# Interface swaps in a minibinder against an abortive phage infection protein

The target was a bacterial abortive phage infection protein.

Target sequence: MKHIDKIQEVLEQNNGVITASQVTAANIPRHYLKKMMDMKLLVKLDRGIYSKPEIWEDEMYILQYKYSRGIFSHETALYIHGLTDRTPLKYVMTFPYGYHVKSLKQENVIIRKSVQDLYELGLTTGISPCGNPIRLYDVERTLCDIVKGNNTCDIQIVNQAMKQYAKMPGKNIPKLFDYAGKIRVKPKILNYMEVLL

Starting binder: GFREIIRAIQALADSPDPERGAYEVVQLIRALRAARDKEQWDHERRQLKKMAKRLGYRQPRAGDILMDVLNQ

The two are predicted to dock like this:
Amino acid sequence: MKHIDKIQEVLEQNNGVITASQVTAANIPRHYLKKMMDMKLLVKLDRGIYSKPEIWEDEMYILQYKYSRGIFSHETALYIHGLTDRTPLKYVMTFPYGYHVKSLKQENVIIRKSVQDLYELGLTTGISPCGNPIRLYDVERTLCDIVKGNNTCDIQIVNQAMKQYAKMPGKNIPKLFDYAGKIRVKPKILNYMEVLL
Amino acid sequence: GFREIIRAIQALADSPDPERGAYEVVQLIRALRAARDKEQWDHERRQLKKMAKRLGYRQPRAGDILMDVLNQ
């Protein structure tokens, strides 16, 4: 009972999610995770990741936990910001250049890289569709990322995002051009804004 | 759209009338299906099924109603 109470405290502090690593760090024998699953107090979400059965299964929150150096970007950030109406078929996460990311061949994730100087540019916090805090790039950084030369984002999605941005009351044009300069996409961004603004 | 449906399902967990709310969400799901090609619908349907199962822990009847339409 003492160990189960401790696991429930961790669950409460961690939005209803707990990992095997967290249980070990709390000096709780890992067999309590199986015991709590048998008691229907936990369900398994992924290898070493568990949740209370009544909370929403939040793929983005789980991916952020699995890949703590990943920042949601590109089409995924567009969706969270409301700049596209299409739910992404795969989540896009950006990692620092040189960071080793294990293969994700069977995962629903596309890996992008950012040079270290730009890795934190535009980093912000948002809310996943299931209501959990996630790290993503802000709107202005995202628009720059999707027009960068080796981006594979569908041109129709890019065009729609730019049109929606031009209508946003909270758009920040000076910030957009500052980021575009740093990311070296200013001519492309200017072309969109000259037509849409 | 899809995000509206997500929020509506989440609201059912604490709804005073979850069965009536579930039937309202069914109409939103049917509208979403009509607005999506097969690949997009299959992707979003899978996510909605996961939500319906989790809803079932708090609101079993509402969860069943949603699962029924998602299986059609």

All structures and binding effects were computed, and none was tested experimentally.

## Round 1

The binder swaps were R to Y at position 3, E to D at 44, Q to V at 47 and R to E at 54. The first three originals hydrogen-bonded to target Y79, T87 and E59, respectively, and R54 formed a salt bridge with target E57.

Predicted binding dropped, so the starting design remained the parent. The variant had no reliable pose, but an acid placed beside target E57 may have been repelled.

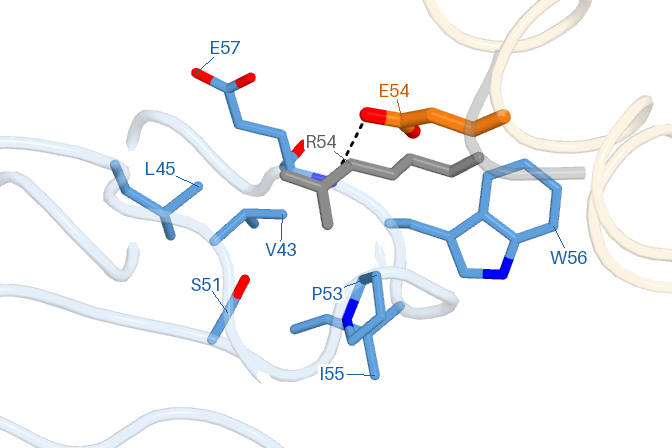
R to E at position 54, with the old side chain gray, the new one orange, and target residues including S51, W56 and E57 blue. Throughout, dashed lines are the polar contacts of just the one model drawn; only those that persist from model to model count as bonds in the text.

## Round 2

This round combined Q to Y at position 10, E to Y at 44, R to K at 54 and Y to F at 57. On the target, the old side chains touched W56 and C130, T87, the S51–E57 stretch, and P53, respectively.

The set badly hurt predicted binding and was discarded. Its placement was uncertain. Tyrosine may have been too bulky at 10 or 44.

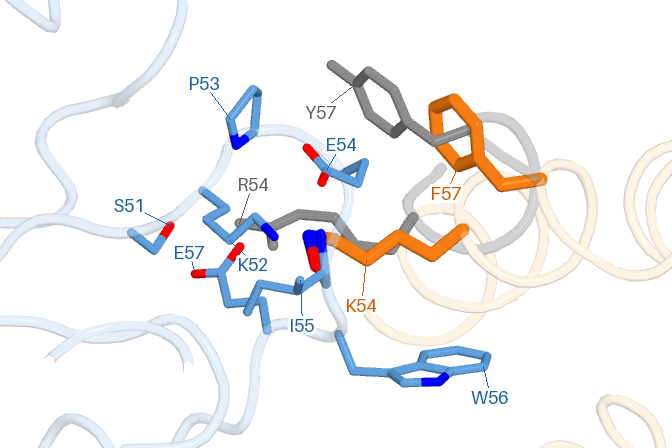
R to K at position 54 and Y to F at 57, with target P53, W56 and E57.

## Round 3

Q to D at position 40 came with E to M at 44. Both originals hydrogen-bonded to target T87, and Q40 also bonded to target R86.

The variant was modeled as a worse binder than the parent and set aside. No dependable pose emerged, though lost hydrogen bonds to this loop were a plausible cause.

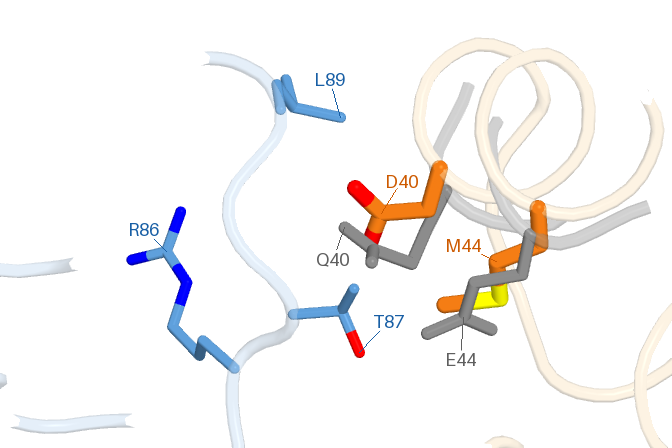
Q to D at position 40 and E to M at 44, with target R86, T87 and L89.

## Round 4

The swaps were R to V at position 54 and Y to F at 57. Binder R54 bonded to target S51, E57 and nearby backbone, while binder Y57 rested on target P53.

Predicted binding was roughly preserved, and the parent stayed. V54 lay against target E54, I55 and W56, and F57 kept the proline contact. Binder R46 and Q47 lost their bonds to target E59. Nonpolar packing apparently offset the missing polar contacts.

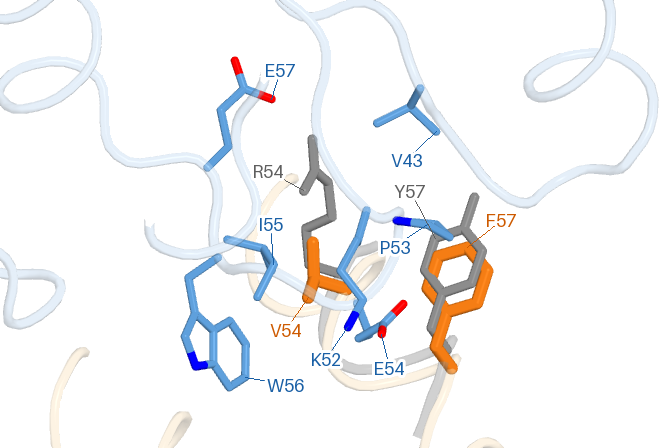
R to V at position 54 and Y to F at 57, with target P53, E54, I55 and W56.

## Round 5

Q to Y at position 10 was paired with Y to Q at 57. Binder Q10 had touched target W56 and C130, and Y57 had touched target P53.

Relative to the parent, the pair weakened the predicted association and was dropped. With no trustworthy pose, crowding at 10 could not be separated from loss of the ring at 57.

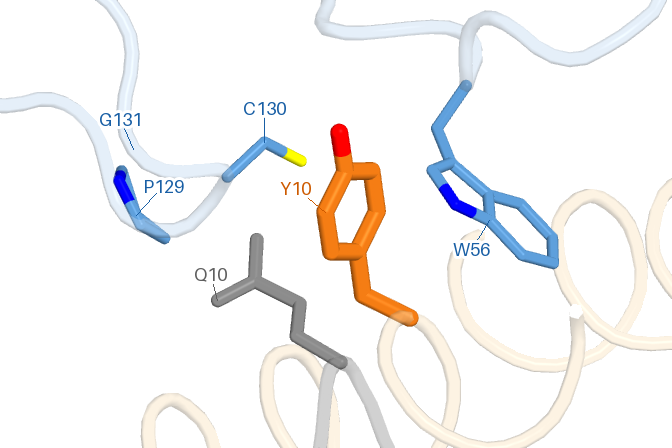
Q to Y at position 10, with target W56, P129 and C130.

## Round 6

The swaps were I to W at position 9, Q to V at 10, E to T at 44 and Q to N at 47. The first two originals lay against target W56, and the others hydrogen-bonded to target T87 and E59.

Modeled binding fell, and the parent was retained. The new contacts were unclear. Tryptophan may have crowded target W56, or the shorter side chains may have fallen short of their partners.

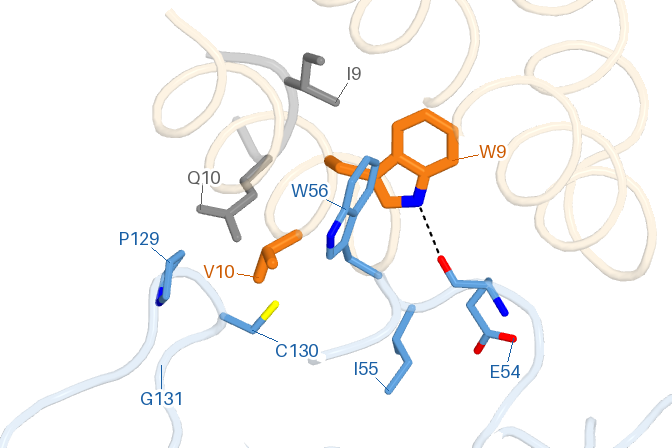
Q to V at position 10 and I to W at 9, with target W56 and C130.

## Round 7

Q to V at position 40 accompanied R to I at 54. Binder Q40 had bonded to target R86 and T87, and R54 to target S51 and the loop after it.

The pair neither helped nor hurt predicted binding appreciably and was not kept. V40 only grazed target L89, I54 leaned on target W56, and binder R3 and I6 gained contacts with target P129 and C130. Packing again seemed able to replace polar bonds.

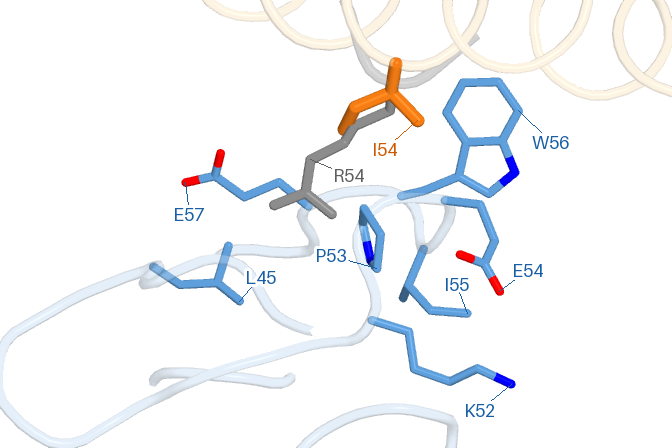
R to I at position 54, with target I55, W56 and E57.

## Round 8

This round made R to A at position 3 and R to Y at 36. The arginines had bonded to the target backbone at Y79 and D85, respectively, with R3 also packing against that tyrosine.

The variant looked like a worse binder in the model and was left behind. A3 made no lasting contact, and Y36 merely brushed target T87, suggesting that both lacked arginine's reach.

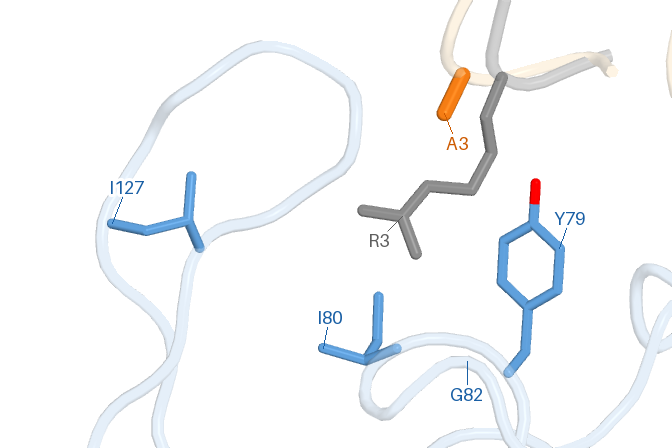
R to A at position 3, with target Y79 and I80.

## Round 9

The swaps were F to V at position 2, I to W at 6, Q to T at 40 and L to I at 55. Binder F2 had skimmed target Y79 and T87. The others met target P129, the R86–T87 pair and W56, respectively.

The predicted consequence was much weaker binding, so the parent stood. The variant could not be placed reliably. Tryptophan may have overfilled the space beside target P129.

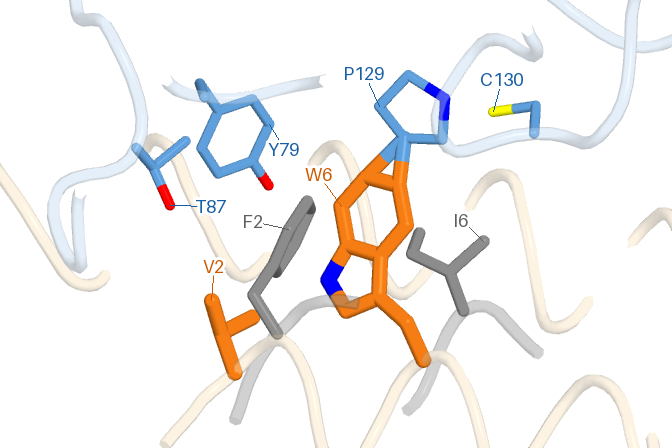
I to W at position 6 and F to V at 2, with target Y79, T87 and P129.

## Round 10

I to V at position 9 joined Q to R at 47, K to H at 50 and L to F at 55. Binder I9 and L55 touched target W56, Q47 bonded to target E59, and K50 paired with target E57 and E59.

The computed association was weaker than the parent's, and the set was rejected. Its pose was uncertain, but histidine, mostly neutral, would probably have replaced lysine's salt bridges poorly.

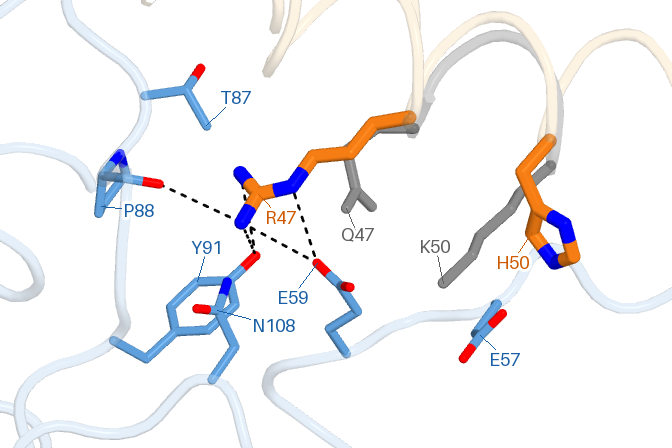
Q to R at position 47 and K to H at 50, with target E57 and E59.

## Round 11

The swaps were Q to M at position 10 and E to R at 39. Binder Q10 touched target W56 and C130, bonding to the latter's backbone, and E39 lay on target L89.

Predicted binding rose, and this variant became the parent. M10 kept both packing partners without the hydrogen bond, while R39 hardly reached target L89. Methionine may have suited the nonpolar patch, or the added positive charge may have complemented the site's acids.

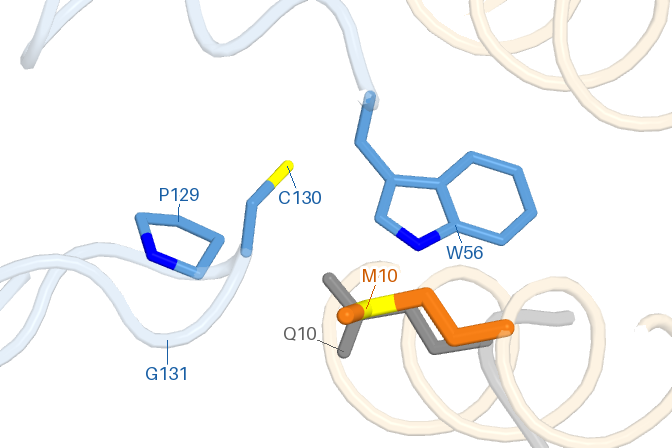
Q to M at position 10, with target W56 and C130.

## Round 12

This round combined R to E at position 39, K to L at 50, R to P at 54 and L to D at 55. Binder R39 grazed target L89, K50 and R54 paired with target E57, and L55 touched target W56.

The swaps severely hurt modeled binding and were discarded. No credible pose remained. Proline probably disturbed the third helix, compounding the removal of salt bridges and nonpolar packing.

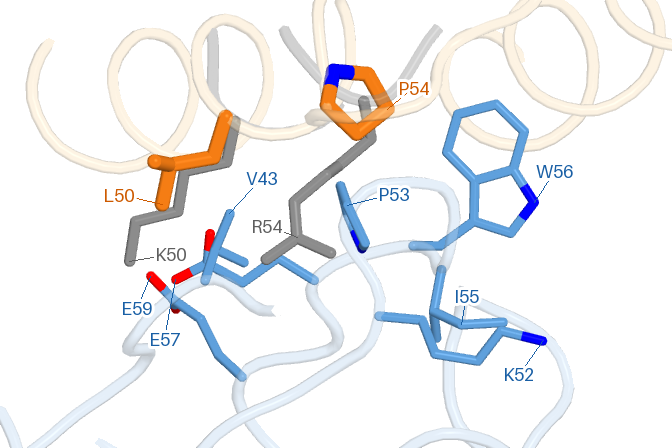
R to P at position 54 and K to L at 50, overlaid on the parent's pose, with target W56, E57 and E59.

## Round 13

H to R at position 43 came with R to F at 54. Binder H43 lay along target T87–L89, and R54 bonded to target S51, E57 and the intervening backbone.

The variant looked like a better binder in the model and became the parent. R43 kept a bond to the target P88 backbone, adding a salt bridge to target E59 and a hydrogen bond to target Y91. F54 covered target E54, I55 and W56. Arginine's length and charge offered a likely explanation, although neither swap was tested alone.

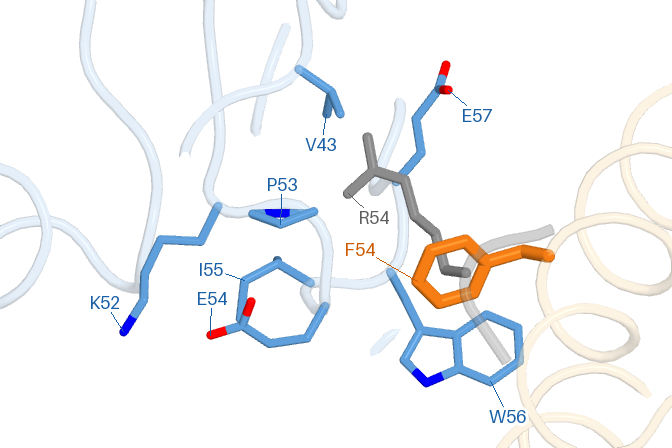
R to F at position 54, with target E54, I55 and W56.

## Round 14

The swaps were F to L at position 2, R to L at 3, D to S at 37 and R to E at 39. Binder F2 and R39 touched target T87 and L89, respectively. R3 bonded to the target backbone at Y79 and I80, and D37 brushed target R86.

The result was greatly weakened predicted binding, and the parent was kept. Contacts could not be assigned, but losing two arginines may have been costly at this acidic site.

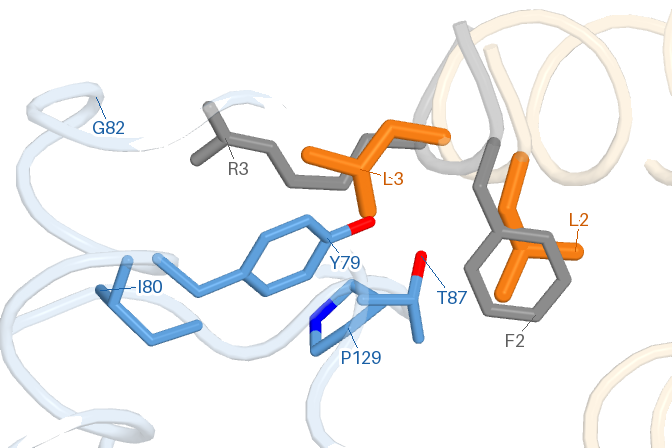
R to L at position 3 and F to L at 2, with target Y79, I80, T87 and P129.

## Round 15

F to A at position 2 joined R to M at 3, K to S at 38 and F to R at 54. Binder F2 touched target T87, R3 met target Y79, I80 and P129, and F54 covered target E54–W56. Binder K38 had no steady partner.

Relative to the parent, the set greatly strengthened the predicted association and was kept. M3 packed against target Y79 and P129, A2 made only glancing contacts, and S38 made no stable ones. R54 regained bonds to target S51, E57 and the loop backbone, and binder R36 gained a salt bridge to target D85. Having arginine at both 43 and 54 may have helped, but no swap was isolated.

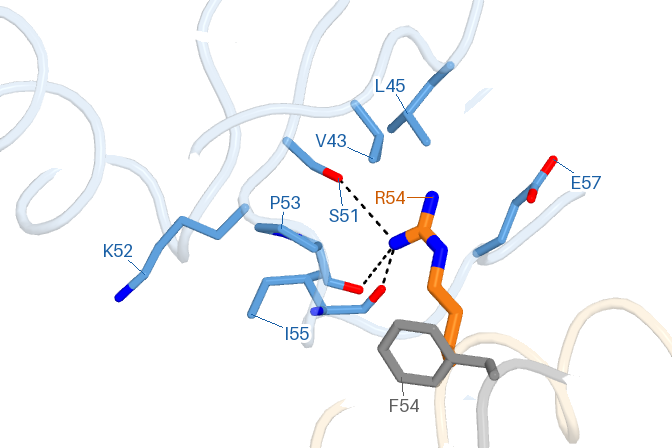
F to R at position 54, with target S51, P53, I55 and E57.

## Final design and what the predictions favored

The best design came from round 15: GAMEIIRAIMALADSPDPERGAYEVVQLIRALRAARDSRQWDRERRQLKKMAKRLGYRQPRAGDILMDVLNQ

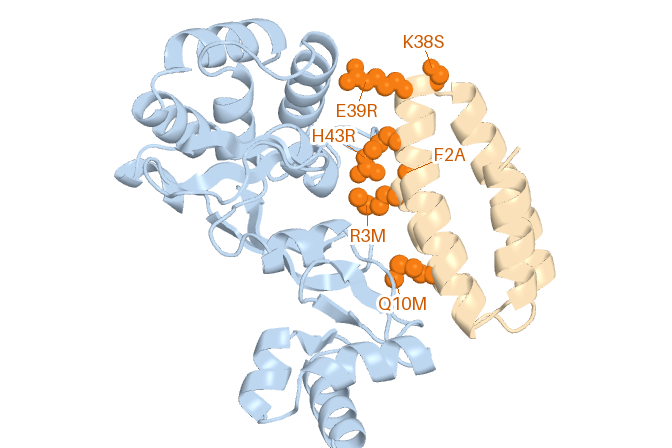
The final complex, with the target pale blue, the binder pale orange and side chains changed from the start as orange spheres.

The predictions favored nonpolar side chains around target W56, supplied by binder I9, M10, A13, M51 and L55. Binder M3 and I6 extended that packing to target P129, with M3 also reaching target Y79.

They also favored long, positive side chains facing the target's acids: binder R36 at target D85, R43 at E59, K50 at E57 and E59, and R54 at E57. Position 54 tolerated valine, isoleucine or phenylalanine in some combinations, though arginine added polar bonds. Binder Q40 and E44 hydrogen-bonded to target T87, while R39 and Y57 rested on target L89 and P53.

Changes to avoid, all inferred from combined swaps, included bulky aromatics at binder positions 6, 9 and 10, acids at 39, 40, 54 or 55, replacement of E44 or K50, and proline within the third helix.